A nanobody against an alphaproteobacterial ribbon-helix-helix protein

The starting design was a 124-residue nanobody that rested mainly through CDR3 on the helices of its target, a ribbon-helix-helix domain-containing protein from Alphaproteobacteria. All structures and binding effects here came from computer prediction, not laboratory measurement.

Target sequence: MTETPVHSNSSITKRSIYISGHRTSISLETAFWIKLKEICTDKGVSINECITQIDNRRIHKSEPNLSSAIRVFILNYIQKNNLSK

Starting nanobody: QVQLQESGGGLVQAGGSLKLSCTASGLISSIDAMGWFRQIARKKREFVASIASRNGRTNYLDSVKGRFIISRDDAKNTLYLQMNSLKPEDTAVYYCAADVFLFILTKASDDNYWGQGTQVTVSS

Predicted complex (target, then binder):
Amino acid sequence: MTETPVHSNSSITKRSIYISGHRTSISLETAFWIKLKEICTDKGVSINECITQIDNRRIHKSEPNLSSAIRVFILNYIQKNNLSK
Amino acid sequence: QVQLQESGGGLVQAGGSLKLSCTASGLISSIDAMGWFRQIARKKREFVASIASRNGRTNYLDSVKGRFIISRDDAKNTLYLQMNSLKPEDTAVYYCAADVFLFILTKASDDNYWGQGTQVTVSS
Repeated sequence: MTETPVHSNSSITKRSIYISGHRTSISLETAFWIKLKEICTDKGVSINECITQIDNRRIHKSEPNLSSAIRVFILNYIQKNNLSK
Repeated sequence: QVQLQESGGGLVQAGGSLKLSCTASGLISSIDAMGWFRQIARKKREFVASIASRNGRTNYLDSVKGRFIISRDDAKNTLYLQMNSLKPEDTAVYYCAADVFLFILTKASDDNYWGQGTQVTVSS
């Protein structure tokens, strides 16, 4: 019994990305990954650049891991869009 | 919510200079990047220059590099664009923009905040 539903929005995928001159790993649910790609496309930035920006914002040592910061970024983005447009 | 107000546009001879200003108000602590875009008649808004609030990193449209200088006065919450060596092709409505999500602002997006624009006209 090794597989949940394939392509579930809640499925977590670990992804290796290159940011700030080094490789790092993020684990994101499919729904968050899809939304992140949509945001990046709308703003005309690559996924790696968008994640680099989010990582730079959390440079202060009180931040949790990068995956958590990405989820919060997406939540804030969605909340602004629901209220403004 | 962020409000932006441009000023400083006008008519200038080719080779001349103008300095545009954009004052931000409202939730200004949420601004991650500010920039200038321009709209030349009946075309899409074109990126001109931007500056990140956190580290002051700038980006410029290639055709304005060395002629335009973006800067910001944090105490006055004011963004500037010093435009030197102006050419007739720089004639446009110039818009101030702010992004509250990313420190790079190089593409116009509906989720940006925008000013009303200021006209710059460069005569031959």

Numbering is sequential along each chain, with no antibody scheme. The binder's Phe101 and Leu102 lay against the target's Lys43 and Phe73, while its Asp32 and Asp99 formed salt bridges with the target's Arg57 and Lys43, respectively. Each trial altered the best binder so far, called the reference. Changed residues were always the binder's, and their contact partners the target's.

Trial 1. V100E, F101W and L102F changed CDR3, where Val100 grazed Lys80, Phe101 contacted Lys43, Phe73, Tyr77 and Lys80, and Leu102 contacted Lys43, Gln53 and Phe73. Predicted binding was superior, making this the reference. Glu100 formed a salt bridge with Lys80, Trp101 reached Asn76, and Phe102 added Ile39, Val45 and Cys50. Charge pairing and fuller hydrophobic packing may both have helped.

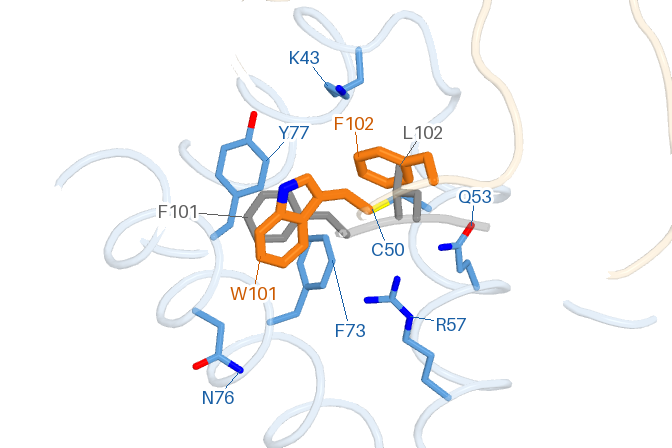
F101W and L102F near the target's Lys43, Cys50, Phe73 and Tyr77, with old side chains gray, new ones orange and target residues blue. These views use one predicted model apiece and draw its polar contacts as dashes; the text counts only contacts that most of the models share.

Trial 2. W101T and N112D replaced Trp101, which lay against Phe73, Asn76, Tyr77 and Lys80, and Asn112, which brushed Lys43. So changed, the binder was expected to bind less strongly. No reliable pose emerged, possibly because threonine could not cover the aromatic patch.

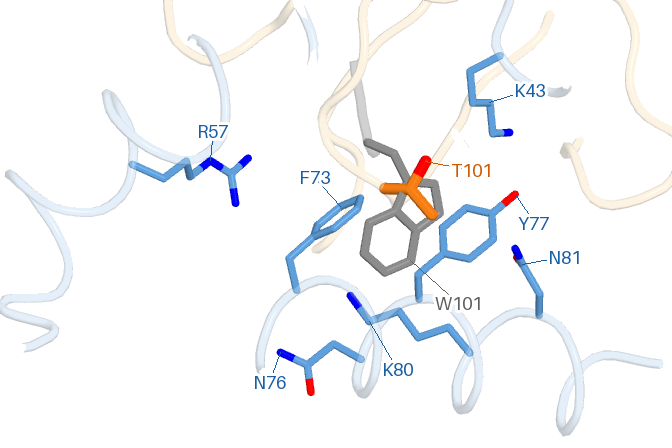
W101T beside the target's Phe73, Asn76, Tyr77 and Lys80.

Trial 3. D99Y, W101T and Y113Q altered Asp99, paired with Lys43, Trp101 on the aromatic patch, and Tyr113, which skimmed Lys80. The changes greatly destabilized the modelled complex. Its pose was uncertain, but losing a salt bridge and a large ring together was a plausible cause.

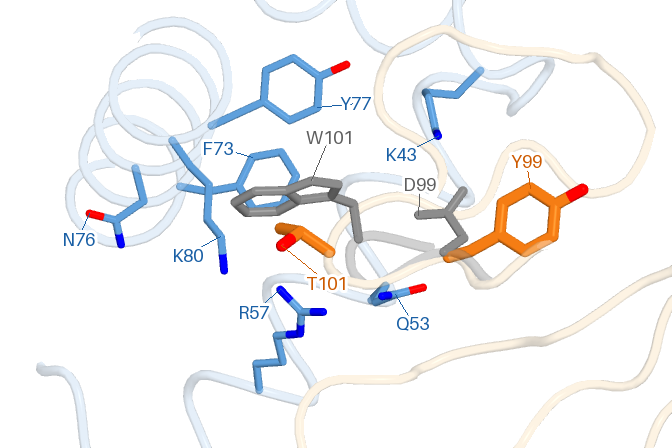
W101T and D99Y, overlaid on the reference pose, near the target's Lys43, Phe73 and Tyr77.

Trial 4. E100K reversed the charge facing Lys80, and W101F shrank the ring against Phe73 and Tyr77. The predicted outcome for target engagement was a loss. The variant could not be placed reliably. Lys100 may have repelled Lys80, although the smaller ring could also have contributed.

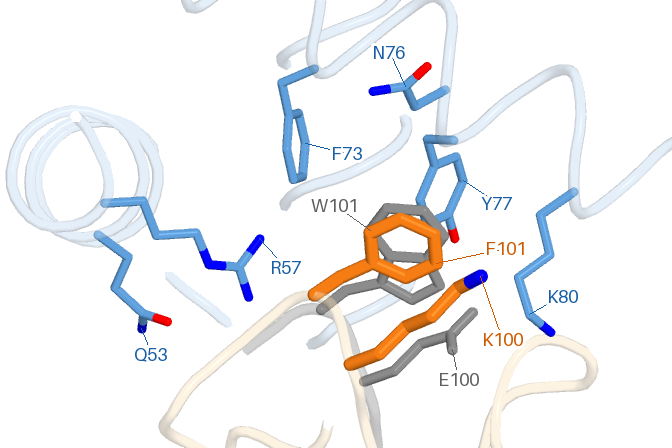
W101F and E100K near the target's Phe73, Tyr77 and Lys80.

Trial 5. W101F came with F102G, which removed the ring contacting Ile39, Val45, Cys50 and Phe73. Against the reference, computed binding was far inferior, with no dependable pose. Glycine probably left that hydrophobic surface uncovered and loosened the loop.

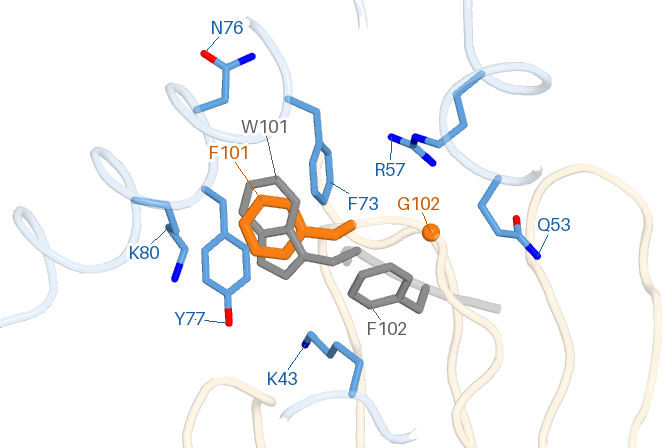
W101F and F102G near the target's Lys43, Gln53, Phe73 and Tyr77.

Trial 6. D32E lengthened the CDR1 acid that bonded to Gln53 and Arg57, and N112K changed a marginal neighbor of Lys43. This binder was predicted to bind less strongly. The pose was unresolved, though another positive charge near the target's Lys43 may have been unfavorable.

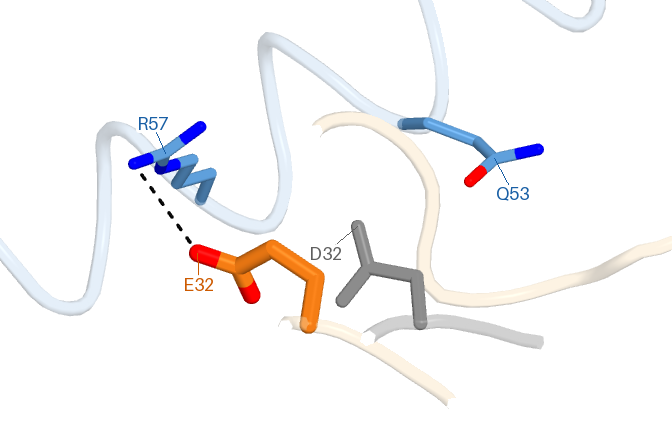
D32E beside the target's Gln53 and Arg57.

Trial 7. D99E lengthened the acid paired with Lys43, and F103E replaced a ring resting on Gln53. The pair stabilized the modelled complex and entered the reference. Glu99 kept the salt bridge, and Glu103 kept a backbone hydrogen bond to Gln53 without the packing. The contacts did not explain the gain, though added negative charge might have suited this basic surface.

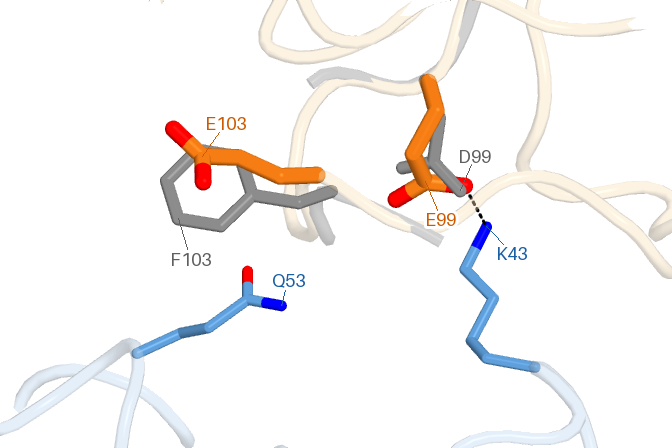
F103E and D99E with the target's Lys43 and Gln53.

Trial 8. E103I and K107E changed Glu103, backbone-bonded to Gln53, and Lys107, which hydrogen-bonded to the Thr41 backbone and lay along Asp42, Lys43 and Gly44. The computed effect on engagement was a large loss, with no trustworthy pose. Glutamate could not donate lysine's hydrogen bond and may have repelled the target's Asp42.

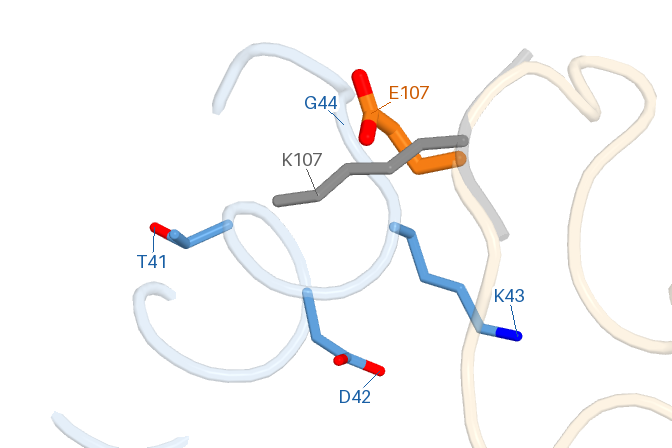
K107E near the target's Thr41, Asp42, Lys43 and Gly44.

Trial 9. W101H and K107L replaced the ring on Phe73 and Tyr77 and the amine bonded to Thr41. Predicted binding was inferior to the reference's. The pose shifted: His101 still met the aromatic patch but lost Asn76, Leu107 touched only Lys43, and the binder's Ser109 lost its hydrogen bond to the target's Asp42. Both footholds probably weakened.

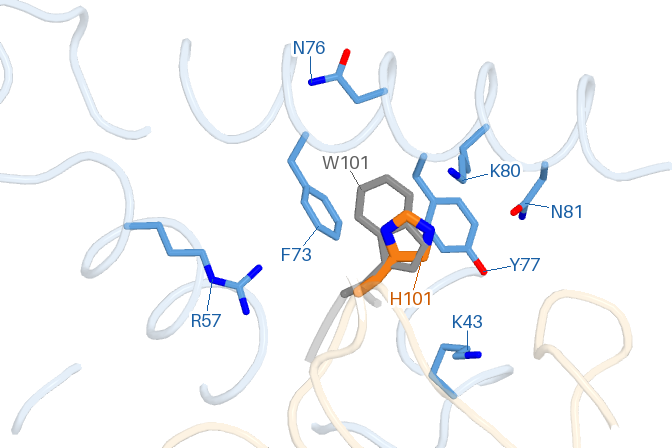
W101H beside the target's Phe73, Asn76, Tyr77 and Lys80.

Trial 10. E99W and W101D replaced the acid paired with Lys43 and the ring against Phe73 and Tyr77. The variant was expected to bind much less strongly, and its placement was uncertain. The swap kept an acid and a tryptophan, but presumably put each where the other's chemistry was needed.

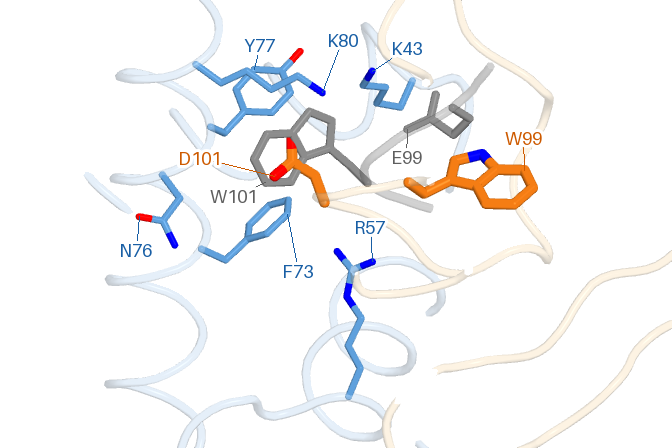
W101D and E99W near the target's Lys43, Phe73 and Tyr77.

Trial 11. D32A removed the acid paired with Arg57, and E103F restored a ring where the backbone bonded to Gln53. The modelled complex was about as stable as before, and the reference stood. Ala32 only grazed Arg57, while Phe103 lay against Gln53 and Arg57. Either both changes mattered little or they offset each other.

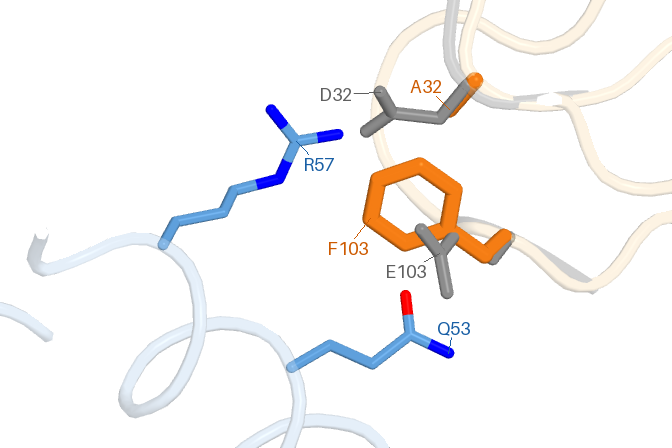
E103F and D32A with the target's Gln53 and Arg57.

Trial 12. D32L and E99D changed the acids paired with Arg57 and Lys43, respectively. The predicted outcome for engagement was an improvement, and both were carried forward. Leu32 scarcely met Arg57, Asp99 kept its salt bridge, and the binder's Glu103 settled against the target's Gln53. The Arg57 salt bridge thus appeared dispensable, although the reason for the gain was unclear.

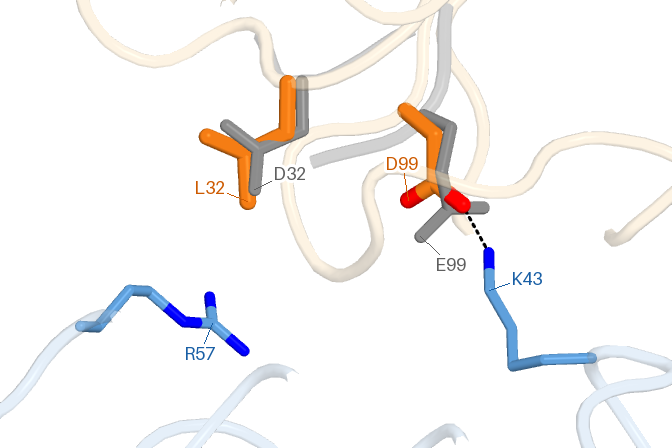
E99D and D32L with the target's Lys43 and Arg57.

Trial 13. D99E again lengthened the partner of Lys43, and I104P replaced a CDR3 side chain touching Val45 and Glu49. Computed binding was superior, and this became the reference. Pro104 made little contact, but Glu99 and the binder's Trp101 now lay against the target's Lys43. The binder's Phe102 traded Lys43 and Val45 for the target's Ile54. Proline may have stiffened the loop in a favorable shape.

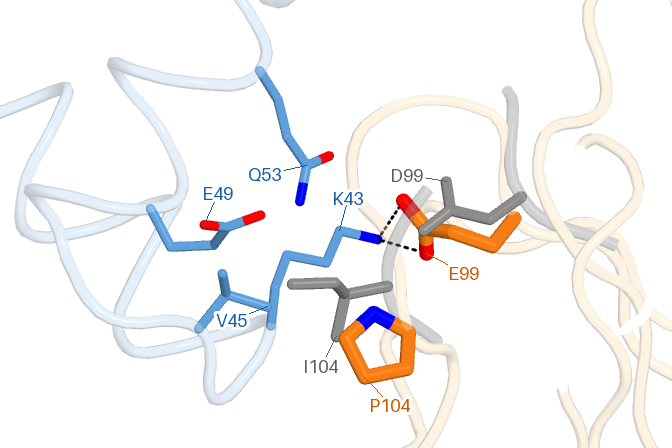
I104P and D99E near the target's Lys43, Val45, Glu49 and Gln53.

Trial 14. S30D, W101P and S109D changed Ser30 in CDR1, which brushed Lys80, Trp101 on the aromatic patch, and Ser109, hydrogen-bonded to Asp42. This binder was predicted to bind much less strongly, with no settled pose. Proline probably sacrificed the ring's packing, and Asp109 may have repelled the target's Asp42.

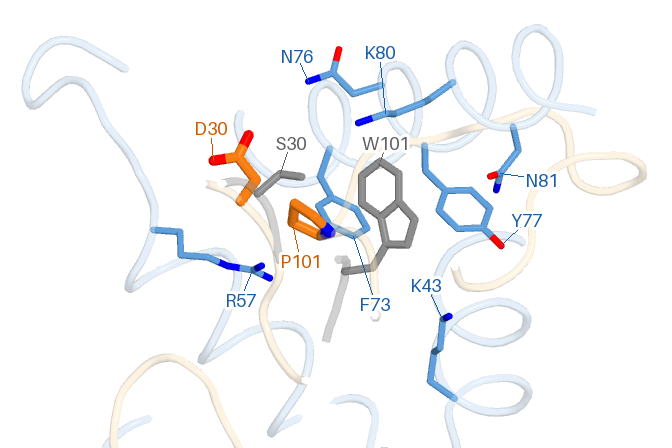
W101P and S30D, overlaid on the reference pose, near the target's Phe73, Tyr77 and Lys80.

Trial 15. E99D shortened the acid on Lys43, and D110V replaced a residue whose backbone bonded to Lys85. Together they destabilized the modelled complex. Asp99 kept the salt bridge but lost its packing, Val110 made no lasting contact, and the binder's Phe102 left the target's Ile39. Because E99D had also accompanied a predicted gain, Val110 or the altered loop context may have been responsible.

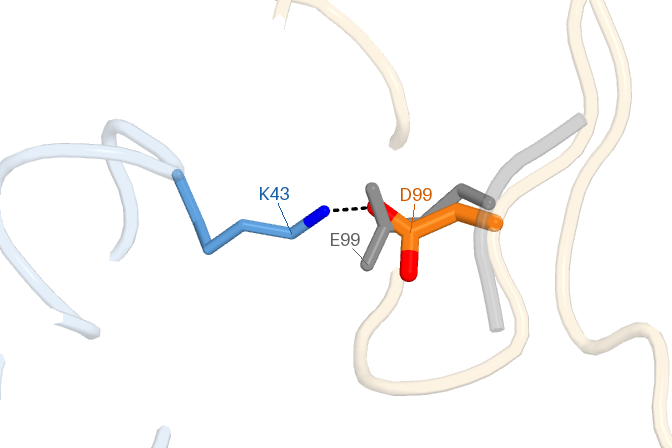
E99D beside the target's Lys43.

Trial 16. K107T and Y113H changed Lys107, bonded to the Thr41 backbone, and Tyr113, at the fringe of Lys80. The predicted outcome for engagement was a large loss. No pose was reliable, but threonine was probably too short to reach the target's Thr41.

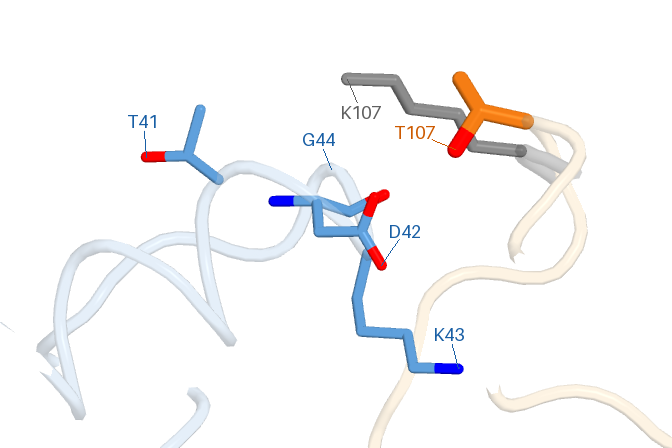
K107T, overlaid on the reference pose, near the target's Thr41, Asp42, Lys43 and Gly44.

The best design came from trial 13 and differed from the start by D32L, D99E, V100E, F101W, L102F, F103E and I104P. Its predicted binding was far better than the start's, and its interface was modelled with confidence.

Final nanobody: QVQLQESGGGLVQAGGSLKLSCTASGLISSILAMGWFRQIARKKREFVASIASRNGRTNYLDSVKGRFIISRDDAKNTLYLQMNSLKPEDTAVYYCAAEEWFEPLTKASDDNYWGQGTQVTVSS

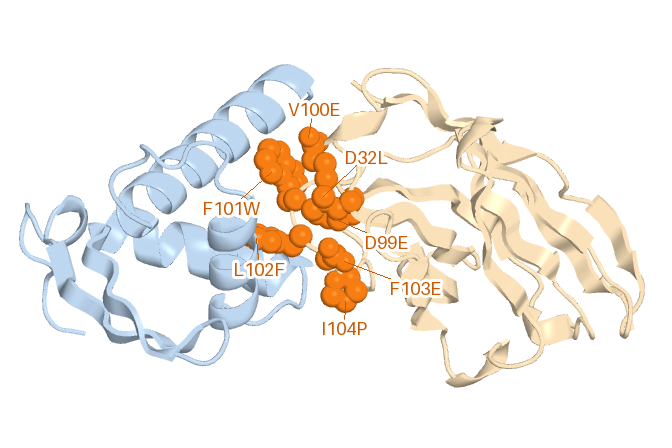
The final complex, with the target pale blue, the binder pale orange and side chains differing from the start as orange spheres.

Because every trial combined changes, no single residue's contribution was isolated. Overall, the predictions favored a CDR3 with two large aromatics: Trp101 against the target's Phe73, Tyr77 and Lys80, and Phe102 against its Ile39, Cys50, Ile54 and Phe73. They favored acids at binder positions 99 and 100 for the target's Lys43 and Lys80, with no consistent preference between aspartate and glutamate at 99. The binder's Lys107 and Ser109 supplied hydrogen bonds to the target's Thr41 backbone and Asp42, respectively.

Binder positions 32, 103 and 104 appeared more flexible in their requirements, with leucine, glutamate and proline in the best design. The predictions argued against smaller residues at 101 or 102, losing the acid at 99 or 100, replacing Lys107, and bringing further acids close to the target's Asp42.